# Swapping residues on an antibody against a DUF3088 protein

The target is a DUF3088 domain-containing protein from Vibrionaceae, possibly just one domain of it. The site combines short strands, helices and connecting loops.

Target sequence: MKPILFVLKMPFQDEGESWICSHCALIEGAIQVNQSWEDHIDIRRIDFPKPRREVVELIGEDKQWLPVLILEDNVTLTDPIEIINYLASTFGGAKVHP

Starting antibody Fv: VH: QVQLVQSGAEVKKPGSSVKVSCKASGGIIMFYDISWVRQAPGQGLEWMGWIDGYDGKTNYAQKFQGRVIITADESSNTAYMELNSLKSEDTAVYYCAKIQYVVTIGKPPTSILYFDIWGQGTMVTVSS VL: DIVLTQTPLSLPVSLGDQASISCRSSQSLLDPNGDNGLHWYLQKPGQSPKLLIYKVSNRASGVPDRFSGSGSGTDFTLKISRVEAEDLGVYFCSQGDDDGRFTFGAGTKLELK

Computed backbone of the complex, before any changes:
Amino acid sequence: MKPILFVLKMPFQDEGESWICSHCALIEGAIQVNQSWEDHIDIRRIDFPKPRREVVELIGEDKQWLPVLILEDNVTLTDPIEIINYLASTFGGAKVHP
Amino acid sequence: QVQLVQSGAEVKKPGSSVKVSCKASGGIIMFYDISWVRQAPGQGLEWMGWIDGYDGKTNYAQKFQGRVIITADESSNTAYMELNSLKSEDTAVYYCAKIQYVVTIGKPPTSILYFDIWGQGTMVTVSS
Amino acid sequence: DIVLTQTPLSLPVSLGDQASISCRSSQSLLDPNGDNGLHWYLQKPGQSPKLLIYKVSNRASGVPDRFSGSGSGTDFTLKISRVEAEDLGVYFCSQGDDDGRFTFGAGTKLELK
Repeated sequence: MKPILFVLKMPFQDEGESWICSHCALIEGAIQVNQSWEDHIDIRRIDFPKPRREVVELIGEDKQWLPVLILEDNVTLTDPIEIINYLASTFGGAKVHP
Repeated sequence: QVQLVQSGAEVKKPGSSVKVSCKASGGIIMFYDISWVRQAPGQGLEWMGWIDGYDGKTNYAQKFQGRVIITADESSNTAYMELNSLKSEDTAVYYCAKIQYVVTIGKPPTSILYFDIWGQGTMVTVSS
Repeated sequence: DIVLTQTPLSLPVSLGDQASISCRSSQSLLDPNGDNGLHWYLQKPGQSPKLLIYKVSNRASGVPDRFSGSGSGTDFTLKISRVEAEDLGVYFCSQGDDDGRFTFGAGTKLELK
């Protein structure tokens, strides 16, 4: 099973305003730079309102914060820097500059 | 590589409080659940509690409920553990540790939790 | 609360020996989905604990294959096939479950005879 990456679908509406998630945007930028990652991961773009059913089915109701990467061994990564660096190390490509 | 860097050793009098810091380096604290574990001299490990770095929700071991306050500050990228009403038996090394989650797929899913990264420890000595 | 009982508390060895450490849980650690939340940490002298094995048998990154873990339910074992000098220290078993509560065994000190 491929690793599963959940990010928020952007832009999204919250309290009458249009938003992006800065951390999900960082990951989307990294994917754009490293397009080959799309062959290796299952990218799911999730609508903002809860319940986020696809997320809940895999990691439960209490942990619906995005982004999250679920690895093949079901370890979860939630730090966008760790996510990008994992993908770069595993599948090749650019890491997050310090 | 994420690292957890803790504040320096402290000497405290009985009845006082201590606040130990735990700064994330190479990562962002708001994405972590940070646990606190202590070890009295020559003794084993004792879990105290943890905080969800994102929403600030806490879970405390019953023994420390009412005496421990765990917080996280996004702007300084630091978690804190404050232990109040110190006694001599609170003399210990205090560790912060990052919780790692492994999900088990099911209906409902379950999680298994362990500590993948530990701080270097902070010695707190309580003496009169 | 779940109590983890380790045996032995002290394990004197010679380098090259096989070592075996037991951890027994007061309650089954088998979750509804078939996994056991039992982990092992090594604390070398003067250092903080470090993850050795998670989820019974999974070695952490950089852990040599002379370390193996086994067990299910209430009975768990850590084995070292050939003890090396860098393996000396205190081994702790630990549990962490979906409720977010953690406990540790009392530790087993692996030391030279």

H: and L: mark the antibody's heavy and light chains, each numbered sequentially; unprefixed residues belong to the target. Each trial is compared with the baseline, the best design so far. All structures and binding effects here are computed, not measured.

## H:I28P + L:Y54S

H:Ile28, in CDR-H1, rests on Ile81 and makes a backbone hydrogen bond to Asp79. Framework residue L:Tyr54 hydrogen-bonds to Asp73. Binding-wise, the variant is predicted to be badly impaired. No reliable pose emerges. Proline lacks a backbone NH and serine has little reach, so either could be responsible.

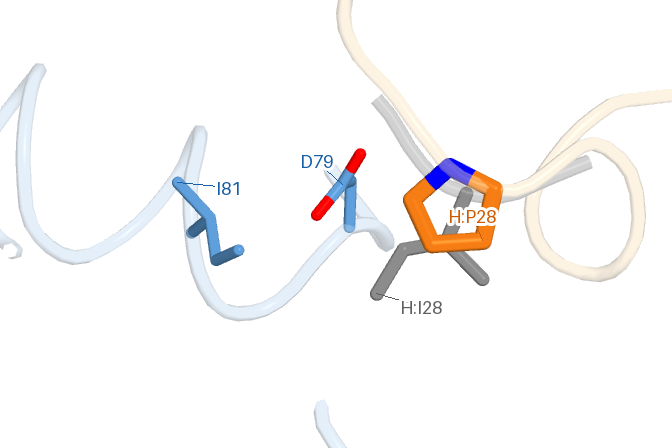
H:I28P beside Asp79 and Ile81, with the old side chain gray, the new one orange and target residues blue. Throughout, dashed lines are the polar contacts of just the one model drawn; only those that persist from model to model count as bonds in the text.

## H:I28M + H:P109S

H:Ile28 changes alongside H:Pro109, which lies in CDR-H3 against Glu57, Leu58 and Ile59. The variant's predicted affinity sinks below the baseline. H:Met28 keeps the backbone bond but leaves Ile81, while H:Ser109 trades packing for a hydrogen bond to Leu58's backbone. That bond may not repay the lost nonpolar contact.

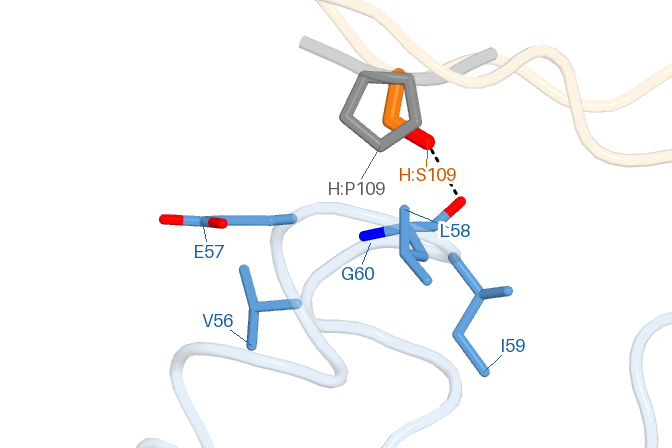
H:P109S beside Glu57, Leu58 and Ile59.

## H:Y54K + H:P109L

H:Tyr54, in CDR-H2, leans on Trp65, and H:Pro109 covers the helix end around Leu58. Introducing these swaps is expected to lower binding. Lysine still meets Trp65, but leucine reaches only Leu58, suggesting that proline's compact ring fits better.

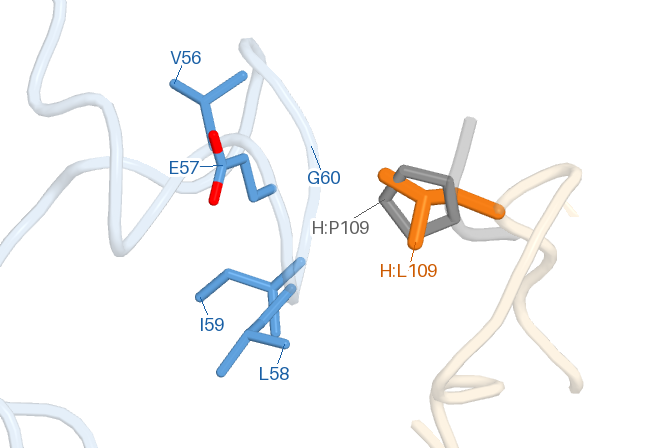
H:P109L beside Glu57, Leu58 and Ile59.

## H:D52N + H:Y101K

H:Asp52 forms a salt bridge with Lys63. H:Tyr101 packs against that lysine and pairs backbones with Thr76. Binding-wise, the modelled variant is severely impaired. It has no dependable pose. Removing a negative charge while adding a positive one near Lys63 may be too much together.

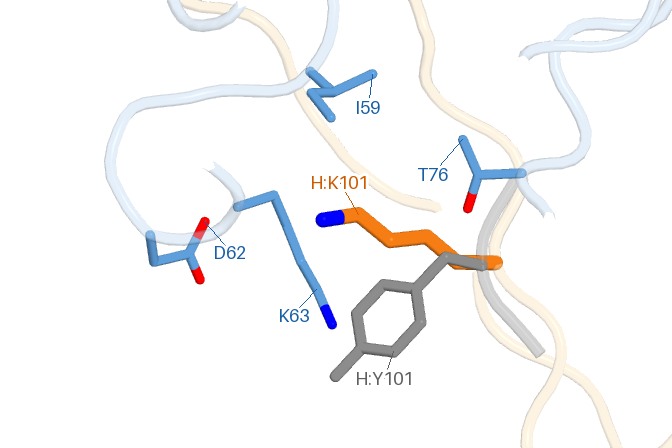
H:Y101K near Lys63 and Thr76.

## H:Y32D + H:V102A

H:Tyr32 packs against Asp79 and hydrogen-bonds to it, while H:Val102 sits on Asn74 and Val75. Predicted affinity falls far below the baseline. The complex cannot be placed with confidence. Aspartate plausibly repels Asp79, and alanine offers the strand less surface.

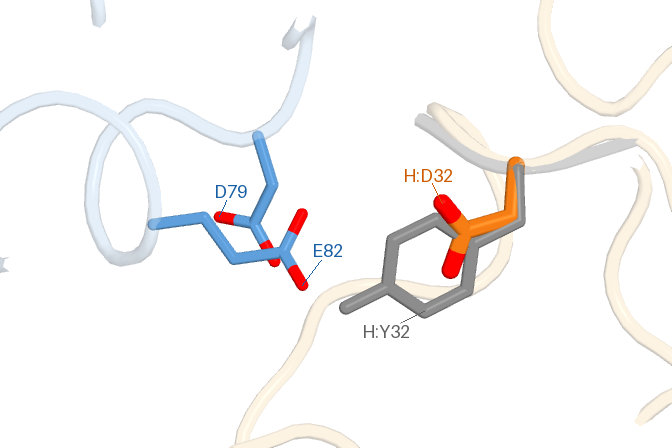
H:Y32D, overlaid on the baseline pose, near Asp79 and Glu82.

## H:I28L + H:D52E

H:Ile28 contacts Asp79 and Ile81, and H:Asp52 pairs with Lys63. Introducing these swaps should leave predicted binding about level, and the baseline stays. Leucine keeps only the backbone bond, and glutamate finds no lasting partner. Apparently neither the Ile81 contact nor this salt bridge is indispensable.

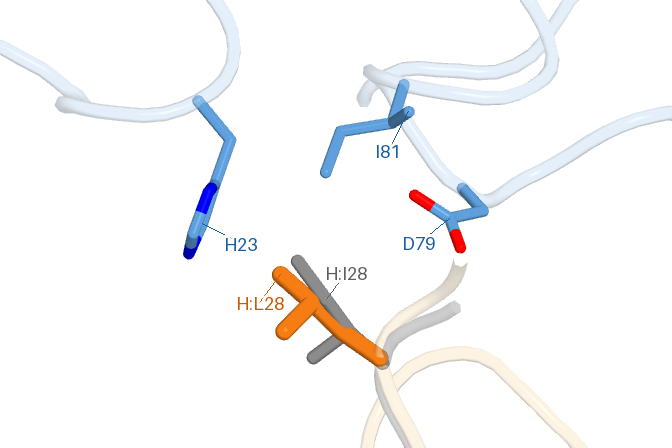
H:I28L near His23, Asp79 and Ile81.

## H:I28F + H:Y54F

These swaps replace H:Ile28, on Ile81, and H:Tyr54, on Trp65. Binding-wise, the variant is predicted to be heavily impaired. Yet H:Phe28 keeps its predecessor's contacts, and H:Phe54 holds Trp65 while adding Thr78. The contacts do not explain the drop.

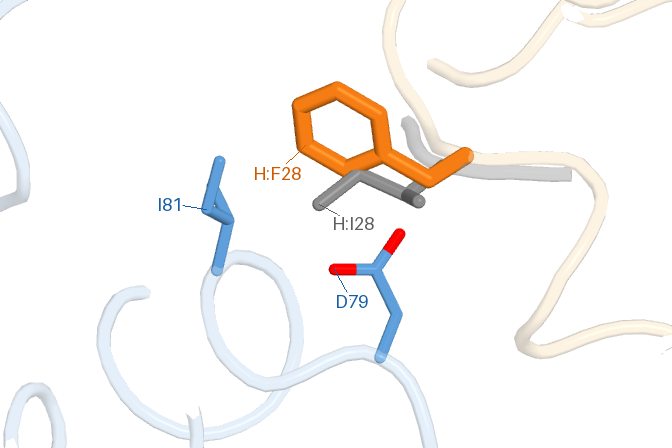
H:I28F beside Asp79 and Ile81.

## H:D33S + H:Y54P

H:Asp33 also forms a salt bridge with Lys63, and H:Tyr54 lies against Trp65. Computed affinity drops below the baseline. Proline still touches Trp65, now joined by H:Phe31, but serine loses Lys63. So does H:Asp52, and H:Val103 slips off Asn74. Leaving Lys63 without an acidic partner is a likely cost.

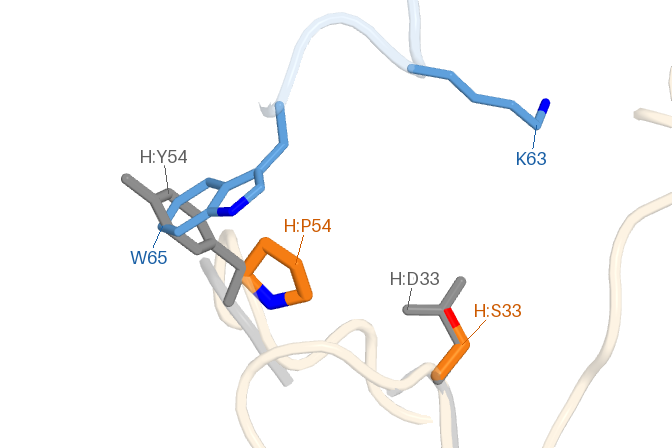
H:Y54P and H:D33S with Lys63 and Trp65.

## H:F31M + H:I105K

H:Phe31 nestles among His23, Thr78, Asp79 and Pro80, with a backbone bond to Thr78. H:Ile105 only grazes Leu58 and Asn74. Introducing these swaps is predicted to raise binding, and both enter the baseline. Methionine keeps phenylalanine's contacts, H:Ile28 gains Pro80, and lysine makes no stable contact. A flexible side chain may let CDR-H1 settle closer, though neither swap is tested alone.

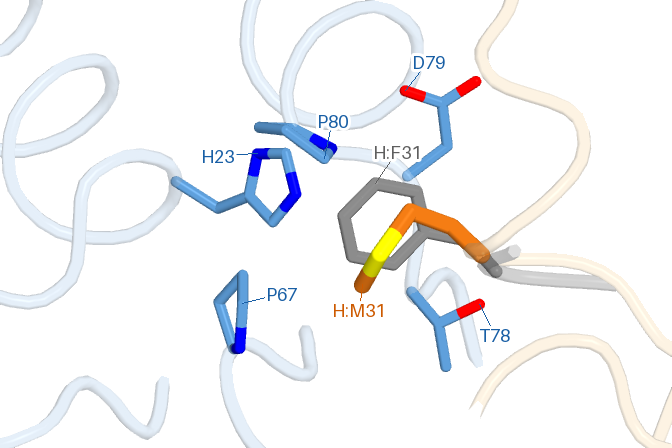
H:F31M among His23, Pro67, Thr78, Asp79 and Pro80.

## H:Y32F + H:P109L

H:Tyr32 hydrogen-bonds to Asp79, and H:Pro109 lies along Glu57, Leu58 and Ile59. Binding-wise, the variant is impaired in the prediction. Phenylalanine still packs on Asp79 but cannot bond to it, and leucine misses Glu57. Packing by H:Val2 on Glu82, H:Ile28 on Asp79 and H:Val103 on Asn74 also disappears, suggesting wider loosening.

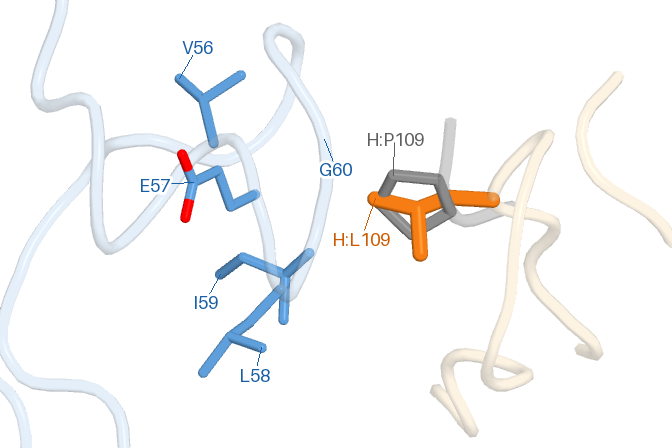
H:P109L next to Glu57, Leu58 and Ile59.

## H:I28V + H:V103Y

H:Ile28 now touches His23, Asp79, Pro80 and Ile81. H:Val103 packs on Ile59, Asn74 and Thr76, pairing backbones with Asn74. Expected affinity sinks below the baseline. The shorter valine loses His23 and Pro80, and H:Met31 also leaves Pro80. Tyrosine adds a hydrogen bond to Asn74 but stops packing on it. Poorer fit at either spot could be responsible.

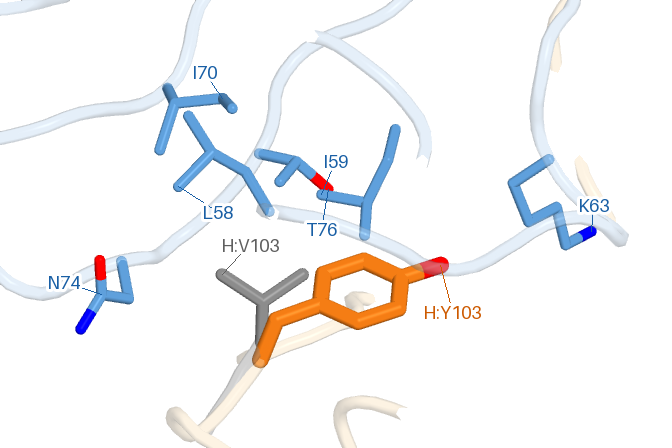
H:V103Y near Ile59, Asn74 and Thr76.

## H:Y101R + L:P32D

H:Tyr101 lies against Lys63 and bonds to Thr76, while L:Pro32, in CDR-L1, has no persistent target contact. Introducing these swaps raises predicted binding, and both are carried forward. Arginine preserves tyrosine's contacts despite bringing positive charge near Lys63, and aspartate stays off the target. Nearby H:Asp33 and H:Asp52 may offset the repulsion, but the contacts leave the gain unexplained.

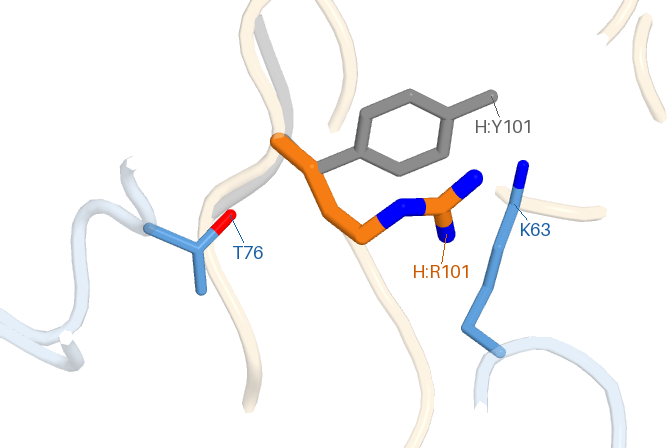
H:Y101R beside Lys63 and Thr76.

## H:M31F + H:R101Y

These swaps restore the starting residues at H:Met31, by His23 and Pro80, and H:Arg101, by Lys63 and Thr76. Binding-wise, the modelled variant is impaired. Packing partners and hydrogen bonds are unchanged. Since H:I105K and L:P32D remain, the result implies that methionine, arginine or both contribute to the baseline's advantage.

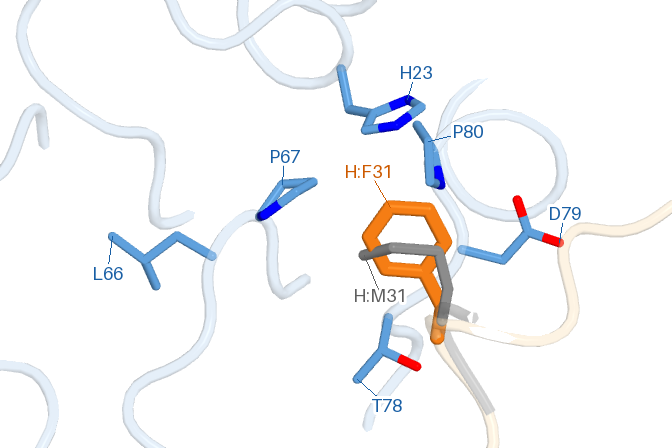
H:M31F among His23, Thr78, Asp79 and Pro80.

## H:Y32F + H:D55N

H:Tyr32 bonds to Asp79, and H:Asp55, in CDR-H2, packs against Trp65. Predicted affinity falls below the baseline. Both replacements merely brush the target, and H:Ile28 stops packing on Asp79, although H:Arg101 gains a bond to Ile59's backbone. Tyrosine's missing hydroxyl is again a suspect.

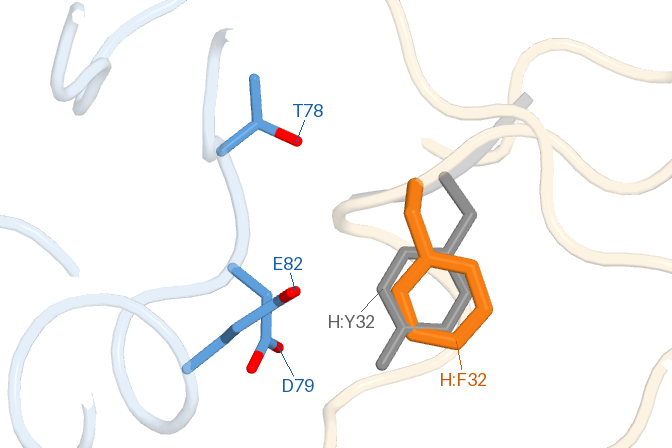
H:Y32F near Thr78, Asp79 and Glu82.

## H:M31F + H:R101H

H:Met31 sits between His23 and Pro80, while H:Arg101 spans Lys63 and Thr76. Introducing these swaps is expected to lower binding sharply. Phenylalanine keeps the same partners, but histidine retains only the backbone pairing with Thr76. H:M31F + H:R101Y differs only here and suffers less, so histidine's shorter reach probably matters.

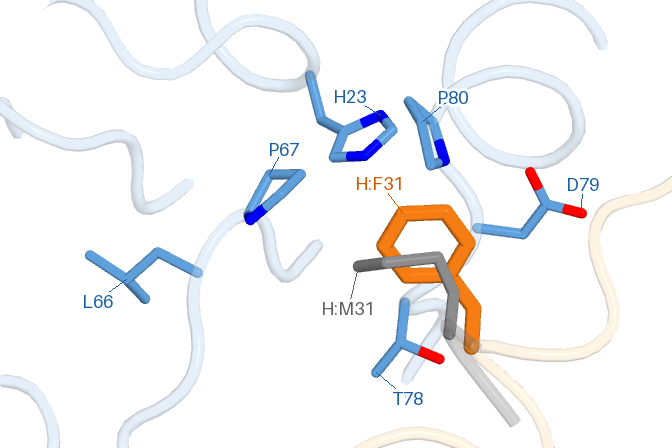
H:M31F with His23, Pro67, Thr78 and Pro80.

## H:G27D + L:Y54L

H:Gly27 skims Asp79, and L:Tyr54 now only brushes Asp73 and Val75. Binding-wise, the prediction is severely impaired. No trustworthy pose results. Aspartate may crowd and repel Asp79, although losing L:Tyr54 also accompanied a large drop earlier.

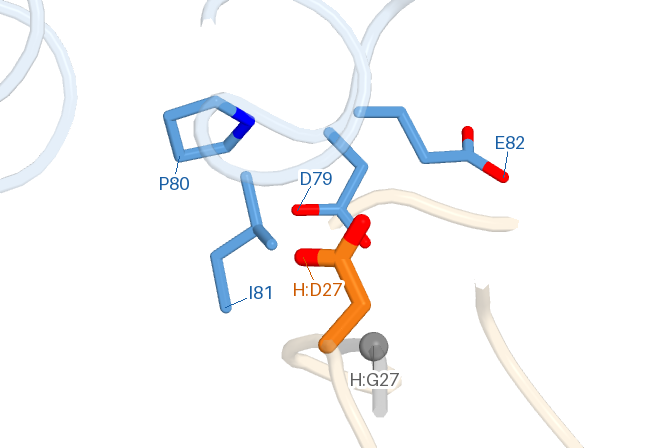
H:G27D, overlaid on the baseline pose, near Asp79, Ile81 and Glu82.

## H:G27L + H:Y32S

Both positions face Asp79, H:Gly27 lightly and H:Tyr32 through packing and a hydrogen bond. Computed affinity sinks far below the baseline. Leucine adds no real contact, serine loses the target, and H:Met31 stops packing on Thr78. Serine is presumably too short, and the loop may need glycine's flexibility.

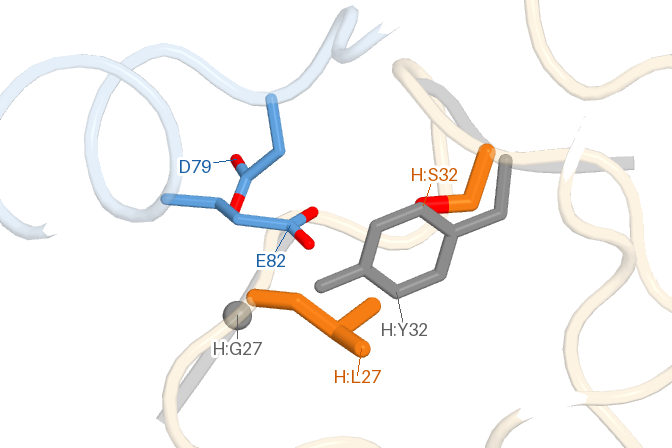
H:Y32S and H:G27L near Asp79 and Glu82.

## H:Y54H + L:R101S

H:Tyr54 rests on Trp65, while L:Arg101, in CDR-L3, has no lasting contact with the target. Introducing these swaps is predicted to raise binding, and both are kept. Histidine still packs on Trp65, and serine stays clear of the target. A smaller polar ring may suit this spot, but the contacts cannot assign the credit.

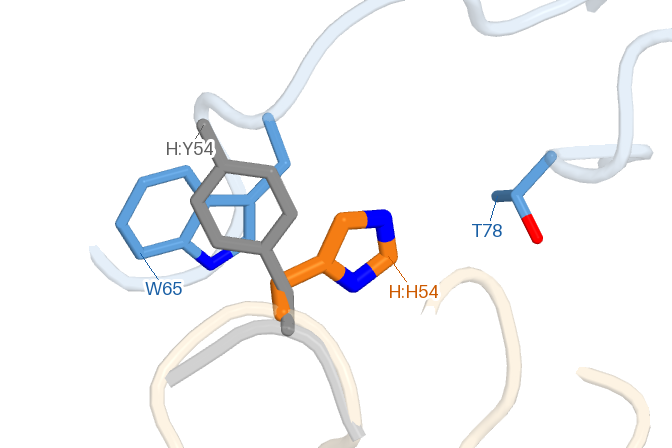
H:Y54H beside Trp65 and Thr78.

## The resulting design

The best design carries H:F31M + H:Y54H + H:Y101R + H:I105K + L:P32D + L:R101S. Its modelled interface is confident, and its predicted binding is far better than the start's.

Final sequence: VH: QVQLVQSGAEVKKPGSSVKVSCKASGGIIMMYDISWVRQAPGQGLEWMGWIDGHDGKTNYAQKFQGRVIITADESSNTAYMELNSLKSEDTAVYYCAKIQRVVTKGKPPTSILYFDIWGQGTMVTVSS VL: DIVLTQTPLSLPVSLGDQASISCRSSQSLLDDNGDNGLHWYLQKPGQSPKLLIYKVSNRASGVPDRFSGSGSGTDFTLKISRVEAEDLGVYFCSQGDDDGSFTFGAGTKLELK

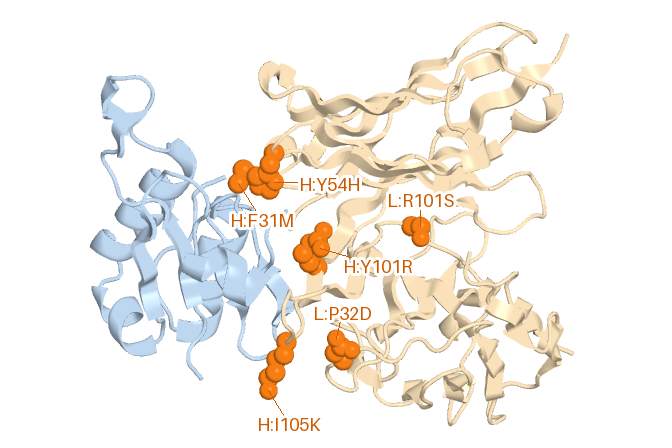
The final complex, with the target pale blue, the antibody pale orange and changed side chains as orange spheres.

## What this target wants

The predictions favor a heavy-chain grip centered on Asp79, Lys63 and the Asn74 to Thr76 strand. Around Asp79, they favor H:Ile28 and H:Met31 for nonpolar packing, and H:Tyr32 for its ring and hydroxyl. Lys63 suits acidic partners at H:Asp33 and H:Asp52, although the latter's salt bridge appears expendable.

Along the strand, the favored design pairs backbones through long H:Arg101 and compact H:Val103, with H:Val102 packing between them. H:Pro109 covers Leu58 and Ile59, H:His54 and H:Asp55 meet Trp65, and H:Lys98 forms a salt bridge with Glu82.

The predictions discourage adding acids near Asp79, shortening H:Arg101 to histidine, stripping Lys63 of its partners, and replacing H:Gly27, H:Tyr32, H:Pro109 or L:Tyr54. Because every swap came paired with another, these preferences for individual positions remain inferences.